Nanobody variants against a Streptomyces polyketide cyclase

The target is a polyketide cyclase from Streptomyces: MIPVNDKPLSKRTPEEVYASHGAALMAEDLDALAANFAEDAVIITPAGVRHGKDGARQNFTQLFSDLPQAEWDMKTTLFGGEILFLEWSATSAENNATHGVDTFVIRDGLIQAQTVRYALTPKSR

The starting nanobody, numbered sequentially along its chain, is: QLQLVESGGGLVQAGGSMRLSCAASRNISFGEVGWHRQAPGKQRELVAKILVDSTEYADSVKGRFTISRDNTKNTVYLQMNSLKVEDTAVYYCAARWFDSRDPYWGQGTQVTVSS

The two are predicted to dock like this:
Amino acid sequence: MIPVNDKPLSKRTPEEVYASHGAALMAEDLDALAANFAEDAVIITPAGVRHGKDGARQNFTQLFSDLPQAEWDMKTTLFGGEILFLEWSATSAENNATHGVDTFVIRDGLIQAQTVRYALTPKSR
Amino acid sequence: QLQLVESGGGLVQAGGSMRLSCAASRNISFGEVGWHRQAPGKQRELVAKILVDSTEYADSVKGRFTISRDNTKNTVYLQMNSLKVEDTAVYYCAARWFDSRDPYWGQGTQVTVSS
């Protein structure tokens, strides 16, 4: 069966966008990740500000370099209207990430803004 | 390969309560997880599903059943209250990644409600 999503992207709920984001994250699928961001999205990390789908690709390329094939632990997930607050950690072969915190603004079925911060520690042992 | 194991089924009197558990062998934080049931001679029907915090229920169970998720245990629960004889069925857990086509199914657990 051909997987056809009959729902226009603009009709997706914040929860649906987040679920799609997580699936793409676990698959390390940069195209799928970028597809969830608005063309004019704002993405803020301690390293600076990036924009749009290309900004997302750049940030997630770096993330997968730091945390290849990570096991994600989503510790806190809270939706307040358009805003998602996320706390997480991750383990991988190269590094672990602790104290992960994101805020997403999700509107019109797309990520309009994301802030993200986490601490990398080298894999012990 | 995702494996799902249901537990908690059994025999219960009408008006009683029961909680089913669905334990996943892998992280399903981003998955859509649902409970389906199949009574003898009937088609399998959706009972409840959860995607992150968003829930849906069949009309026949709304107000009596509650689906919930514990991501630290990779487990989804179905709390069934005010049980009726017509709730008798094999209950199946199903899970899929949001963008995937086909769900993974558990083996099922029998729930029998006696009058």

All structures and binding outcomes here are computed predictions, not measurements.

The first variant carries F98N in CDR3, and the modelled interface deteriorates relative to the starting design. The binder's Phe98 rests against Glu16, Ala19 and Ser20 of the target, whereas with Asn98 the nanobody cannot be placed with confidence. A small polar amide is probably a poor substitute for a hydrophobic ring on this surface. The starting design remains the parent, the best design so far and the basis for the next change.

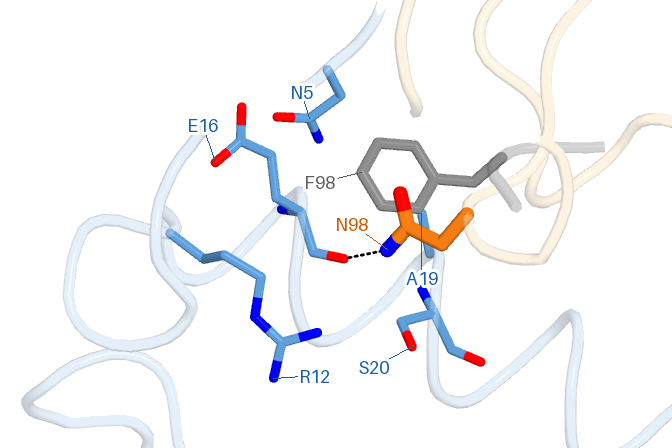
F98N beside target Glu16, Ala19 and Ser20, with the old side chain in gray, the new one in orange and target residues in blue. In every panel, a dashed line is a polar contact in that particular model; some don't hold up in repeat predictions, and the text doesn't count them.

With R101F, also in CDR3, the modelled interface deteriorates sharply. Arg101 lies against target Ile2 in the parent, and the variant has no reliable binding geometry. Phenylalanine might seem a natural partner for isoleucine, but a rigid, nonpolar ring may fit this loop position less well than a charged side chain that is comfortable in water.

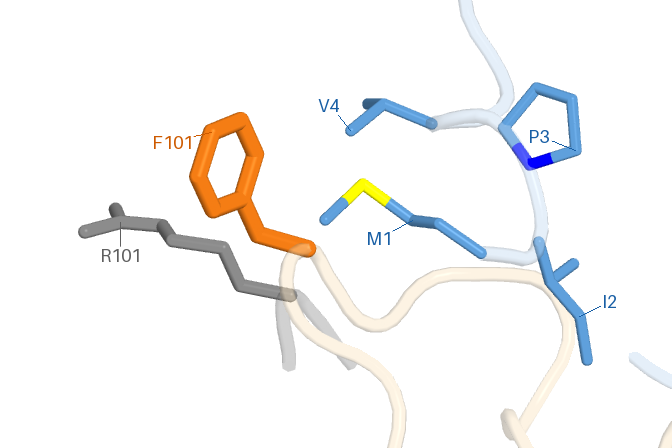
R101F with target Met1, Ile2, Pro3 and Val4.

L51N in CDR2 causes a large deterioration of the modelled interface. The parent's Leu51 sits on a target helix, against Glu16 and Ala19, while the variant yields no trustworthy placement. Asparagine is close to leucine in size, which suggests that polarity is the problem: leucine can cover an alanine methyl group and the carbon stem of a glutamate without burying unpaired polar atoms.

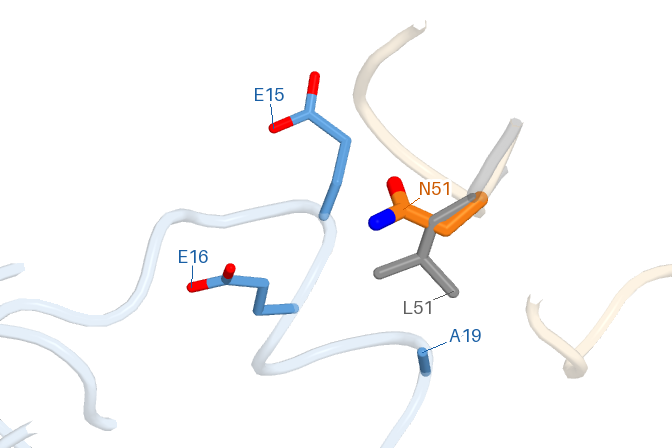
L51N, laid onto the parent's pose, with target Glu15, Glu16 and Ala19.

The CDR2 change S54T leaves the modelled interface about the same. Ser54 only grazes target Glu15, and Thr54 makes no lasting contact. The binder's Leu51 also loses its contact with target Glu16, at no evident cost. The added methyl group seems to offer nothing, and serine stays.

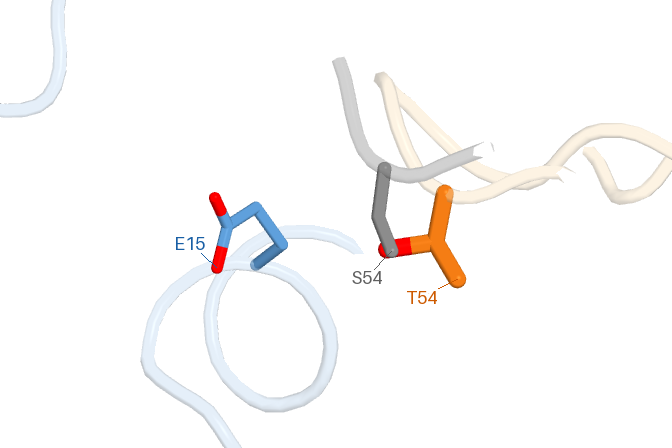
S54T with target Glu15.

One residue earlier in CDR2, D53T improves the modelled interface. Asp53 only brushes target Glu15 and Thr77, but Thr53 hydrogen-bonds to Glu15 on the helix and settles against Thr77 and Phe79 on a strand. Threonine plausibly removes repulsion between neighbouring carboxylates, while supplying a hydroxyl donor and a methyl group for packing.

The binder's framework also engages: Asn71 hydrogen-bonds to the backbone of target Met74, and Thr72 both hydrogen-bonds to and leans on target Asp73. The hydrogen bond from binder Asp99 to target Ser20 is lost. This variant becomes the parent.

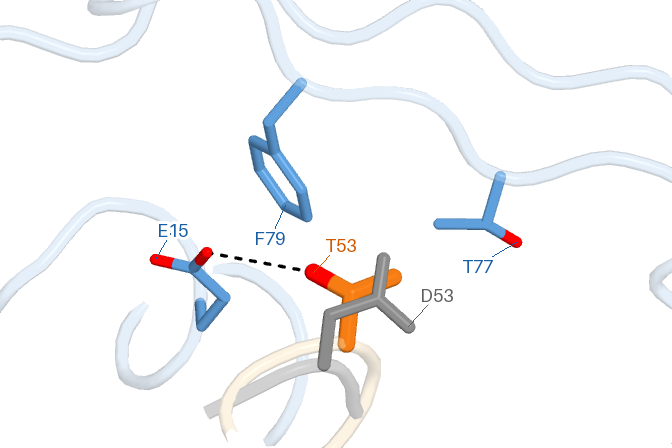
D53T with target Glu15, Thr77 and Phe79.

On this parent, R101D in CDR3 makes little difference to the modelled interface. Arg101 has no stable target contact in this background, while Asp101 forms a hydrogen bond to target Asn5. A bond to a loop near the target's N terminus may be worth little in competition with water. The charge reversal is tolerated but not kept.

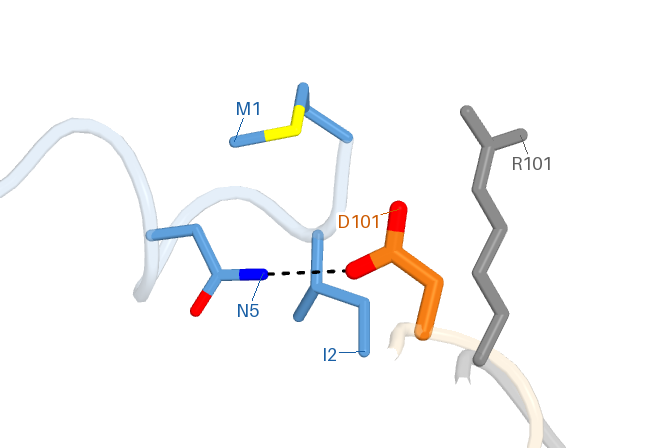
R101D with target Met1, Ile2 and Asn5.

Next is R96K in CDR3, and the modelled interface holds level. Neither arginine nor lysine touches the target consistently, so the change exchanges positive side chains without making or breaking a contact there. The parent keeps Arg96.

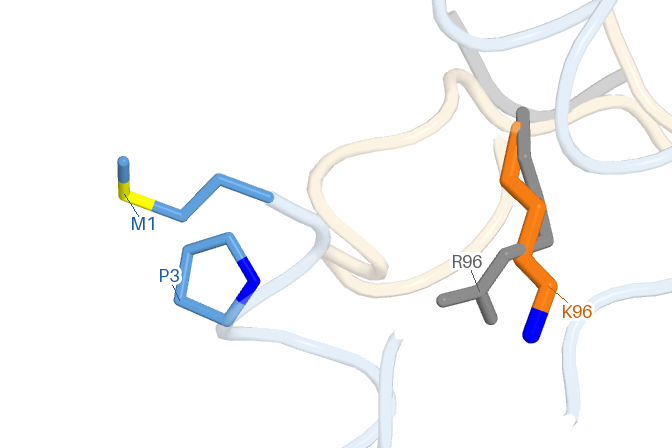
R96K with target Met1 and Pro3.

S100V, in the same loop, leaves the modelled interface essentially unchanged. Ser100 has no regular partner, and Val100 only skims target Val4, probably too lightly for its hydrophobic surface to matter. Elsewhere, binder Val52 loses contact with target Phe79. The change is not carried forward.

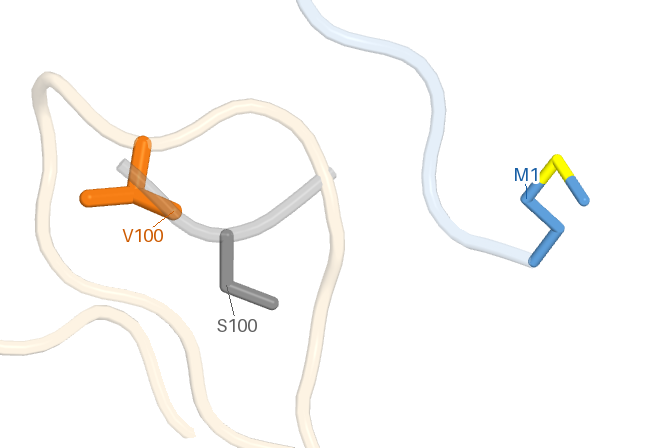
S100V with target Met1.

With S29D in CDR1, the modelled interface deteriorates. Ser29 sits against target Met74, which Asp29 hardly reaches, and the nanobody shifts on the target. Binder Arg96 now meets target Ile2, but framework Asn71 loses its hydrogen bond to the target's Met74 backbone, and Thr72 loses its hold on target Asp73. A carboxylate may be unwelcome beside a nonpolar methionine that has an acidic neighbour.

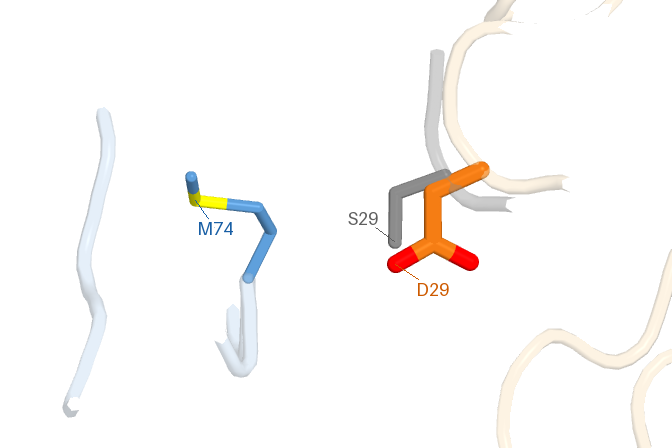
S29D with target Met74.

Back in CDR2, L51H makes the modelled interface deteriorate severely. The parent has Leu51 against target Glu16 and Ala19, and no dependable arrangement emerges with histidine. Its flat, polar ring is likely a poor match for a patch that suits an aliphatic side chain.

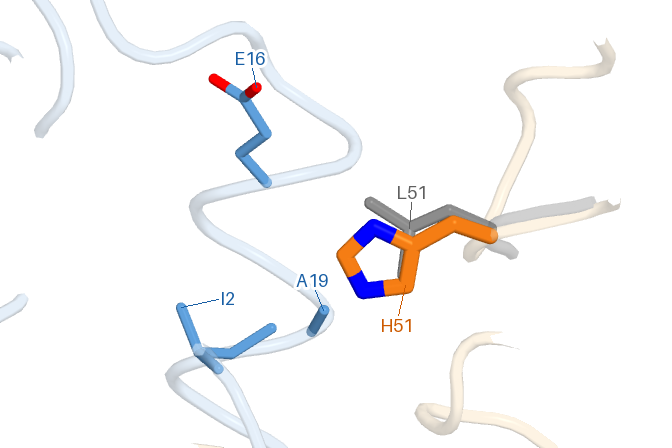
L51H, laid onto the parent's pose, with target Ile2, Glu16 and Ala19.

The CDR1 variant N27W shows a steep deterioration of the modelled interface. Asn27 touches target Met26 and hydrogen-bonds to the backbone of target Trp72. With Trp27 the position of the nanobody is uncertain, so there are no new contacts to inspect. The indole probably cannot reproduce the amide's hydrogen bond, and its bulk may also crowd the site.

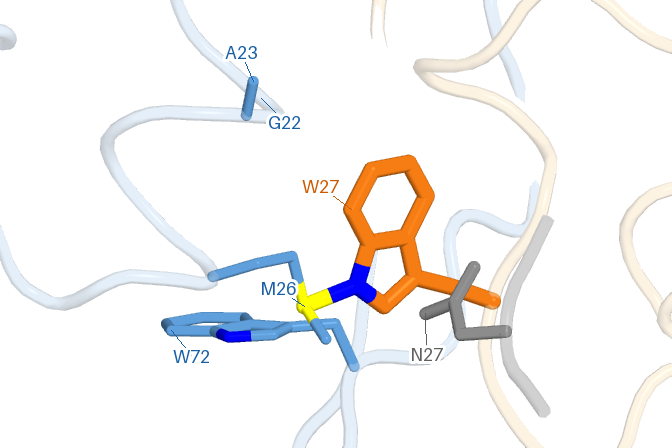
N27W with target Gly22, Ala23, Met26 and Trp72.

With N27V at the same position, the modelled interface deteriorates, though less than with tryptophan. Val27 keeps the contact with target Met26, but its side chain cannot bond to the Trp72 backbone. The framework hydrogen bonds from binder Asn71 and Thr72 disappear too, while binder Ser54 trades packing against target Glu15 for a hydrogen bond to it through its own backbone. Taken together, the changes at position 27 suggest that the asparagine's hydrogen bond helps align the nanobody along the target strand. Asn27 stays.

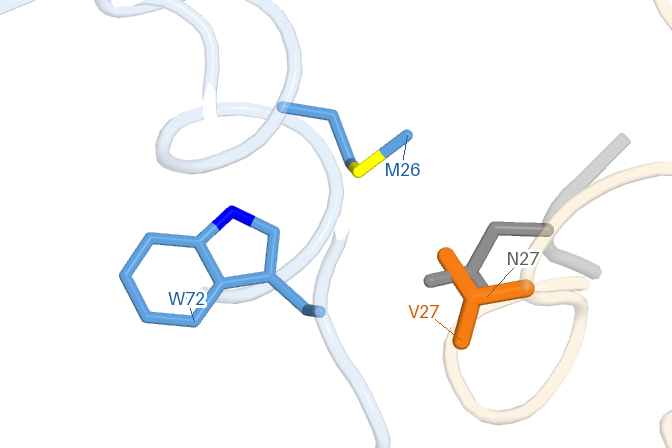
N27V with target Met26 and Trp72.

R96E reverses a charge in CDR3, and the modelled interface neither improves nor deteriorates appreciably. Glu96, like Arg96, has no persistent contact with the target. Since lysine is also tolerated, charge at this position appears to matter little, and the parent is retained.

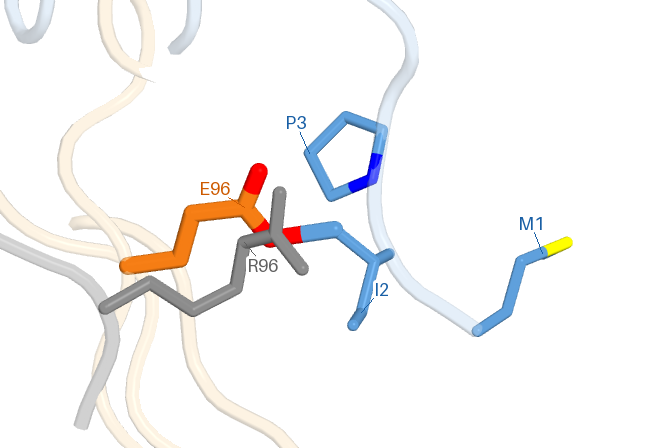
R96E with target Met1, Ile2 and Pro3.

With F98L in CDR3, the modelled interface improves. In the current parent, Phe98 no longer has the steady contacts it makes in the starting design, whereas Leu98 nestles against target Val4 and Glu16. The smaller, more flexible side chain may fit better between the target's N-terminal loop and its helix, while keeping the hydrophobic character that asparagine lacks. Binder Val52 loses its contact with target Phe79. The parent now carries D53T/F98L.

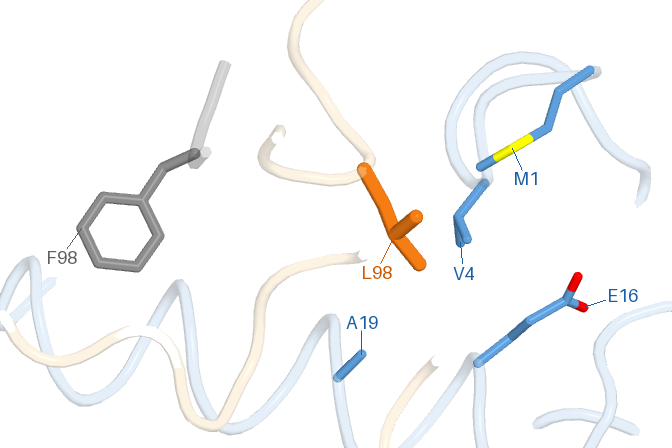
F98L, with the earlier binder laid onto the new pose, beside target Met1, Val4, Glu16 and Ala19.

Shortening that side chain with L98V leaves the modelled interface at about the same level. Val98 lies against target Ala19 and Ser20 in place of Val4 and Glu16, and binder Asp99 regains its hydrogen bond to Ser20. The alternative contacts seem to be of similar value, and Leu98 is kept.

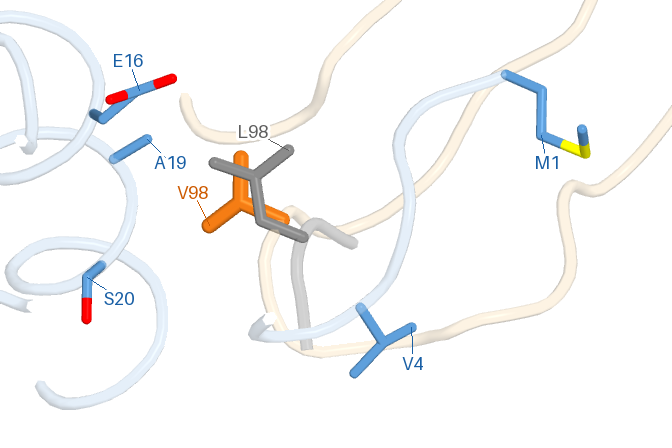
L98V with target Val4, Glu16, Ala19 and Ser20.

L51D places an acid in CDR2, and the modelled interface deteriorates greatly. Leu51 covers target Glu16 and Ala19 in the parent, but the aspartate variant gives no convincing complex. Repulsion from Glu16 may contribute. However, asparagine and histidine also fare very badly here, so loss of nonpolar packing is the simpler shared explanation.

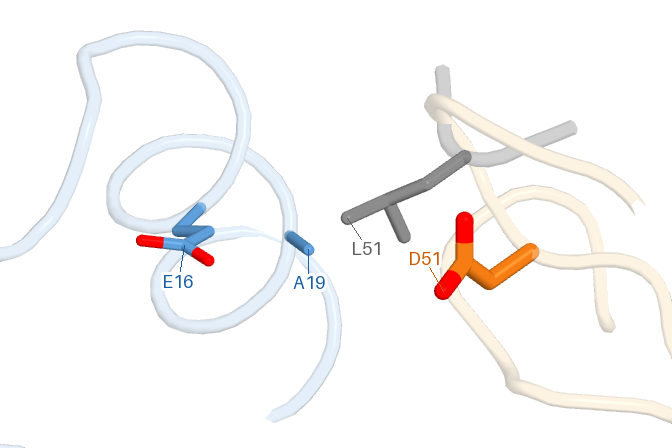
L51D with target Glu16 and Ala19.

G31M in CDR1 improves the modelled interface. Neither Gly31 nor Met31 makes a sustained contact with the target, although binder Trp97 gains a contact with target Ala23. Methionine might restrict the loop's flexibility or support nearby binder side chains, but the contacts do not establish a cause. The change is kept.

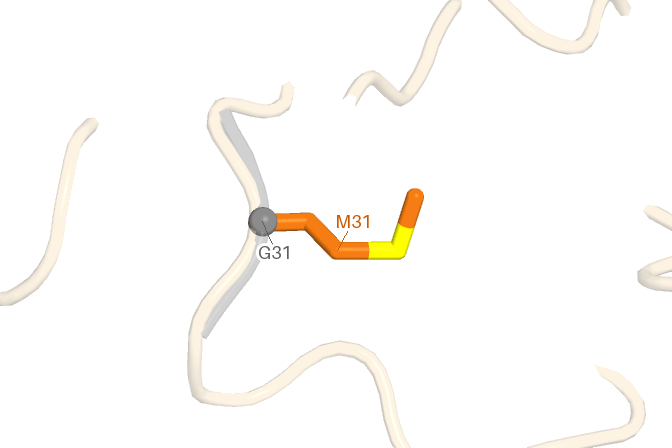
G31M, with no target residue close enough to be drawn.

The best design overall carries D53T/F98L/G31M. Its modelled interface is greatly improved over the start and is predicted with confidence. Its sequence is: QLQLVESGGGLVQAGGSMRLSCAASRNISFMEVGWHRQAPGKQRELVAKILVTSTEYADSVKGRFTISRDNTKNTVYLQMNSLKVEDTAVYYCAARWLDSRDPYWGQGTQVTVSS

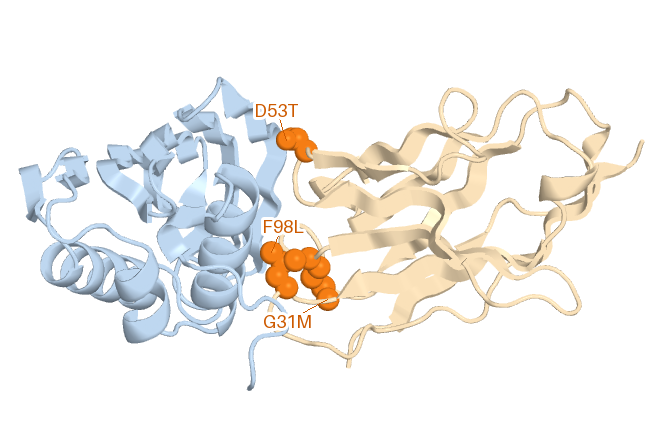
The whole final complex, with the target in pale blue, the binder in pale orange and the side chains that differ from the start as orange spheres.

The predictions favor a binder that lays hydrophobic side chains along the target's helical surface from Glu15 to Met26. In the final design, binder Phe30 covers target Tyr18, Gly22 and Met26, along with Met74 on the strand. Binder Leu51 meets target Glu15, Glu16 and Ala19, binder Val52 meets Glu15 and Tyr18, and binder Trp97 meets Ala23 and Met26. Leu51 has the strongest support, since every polar replacement tried is very costly, while the roles of the others are inferred from contacts alone. At binder position 98, a modest aliphatic residue is preferred, with leucine and valine about equal. Methionine is favored over glycine at position 31, apparently for an indirect reason.

Around this packing, the models favor compact, uncharged polar side chains that make hydrogen bonds. Binder Thr53 pairs with target Glu15, binder Asn27 with the target's Trp72 backbone, and framework Asn71 and Thr72 with the target's Met74 backbone and Asp73, respectively. The changes tried at binder positions 54, 96 and 100 make little difference, and position 101 accepts either charge once Thr53 is present. The predictions argue against aspartate at binder positions 29 and 53, polar residues at 51, asparagine at 98, hydrophobic replacements for Asn27 and, at least in the starting design, phenylalanine at 101.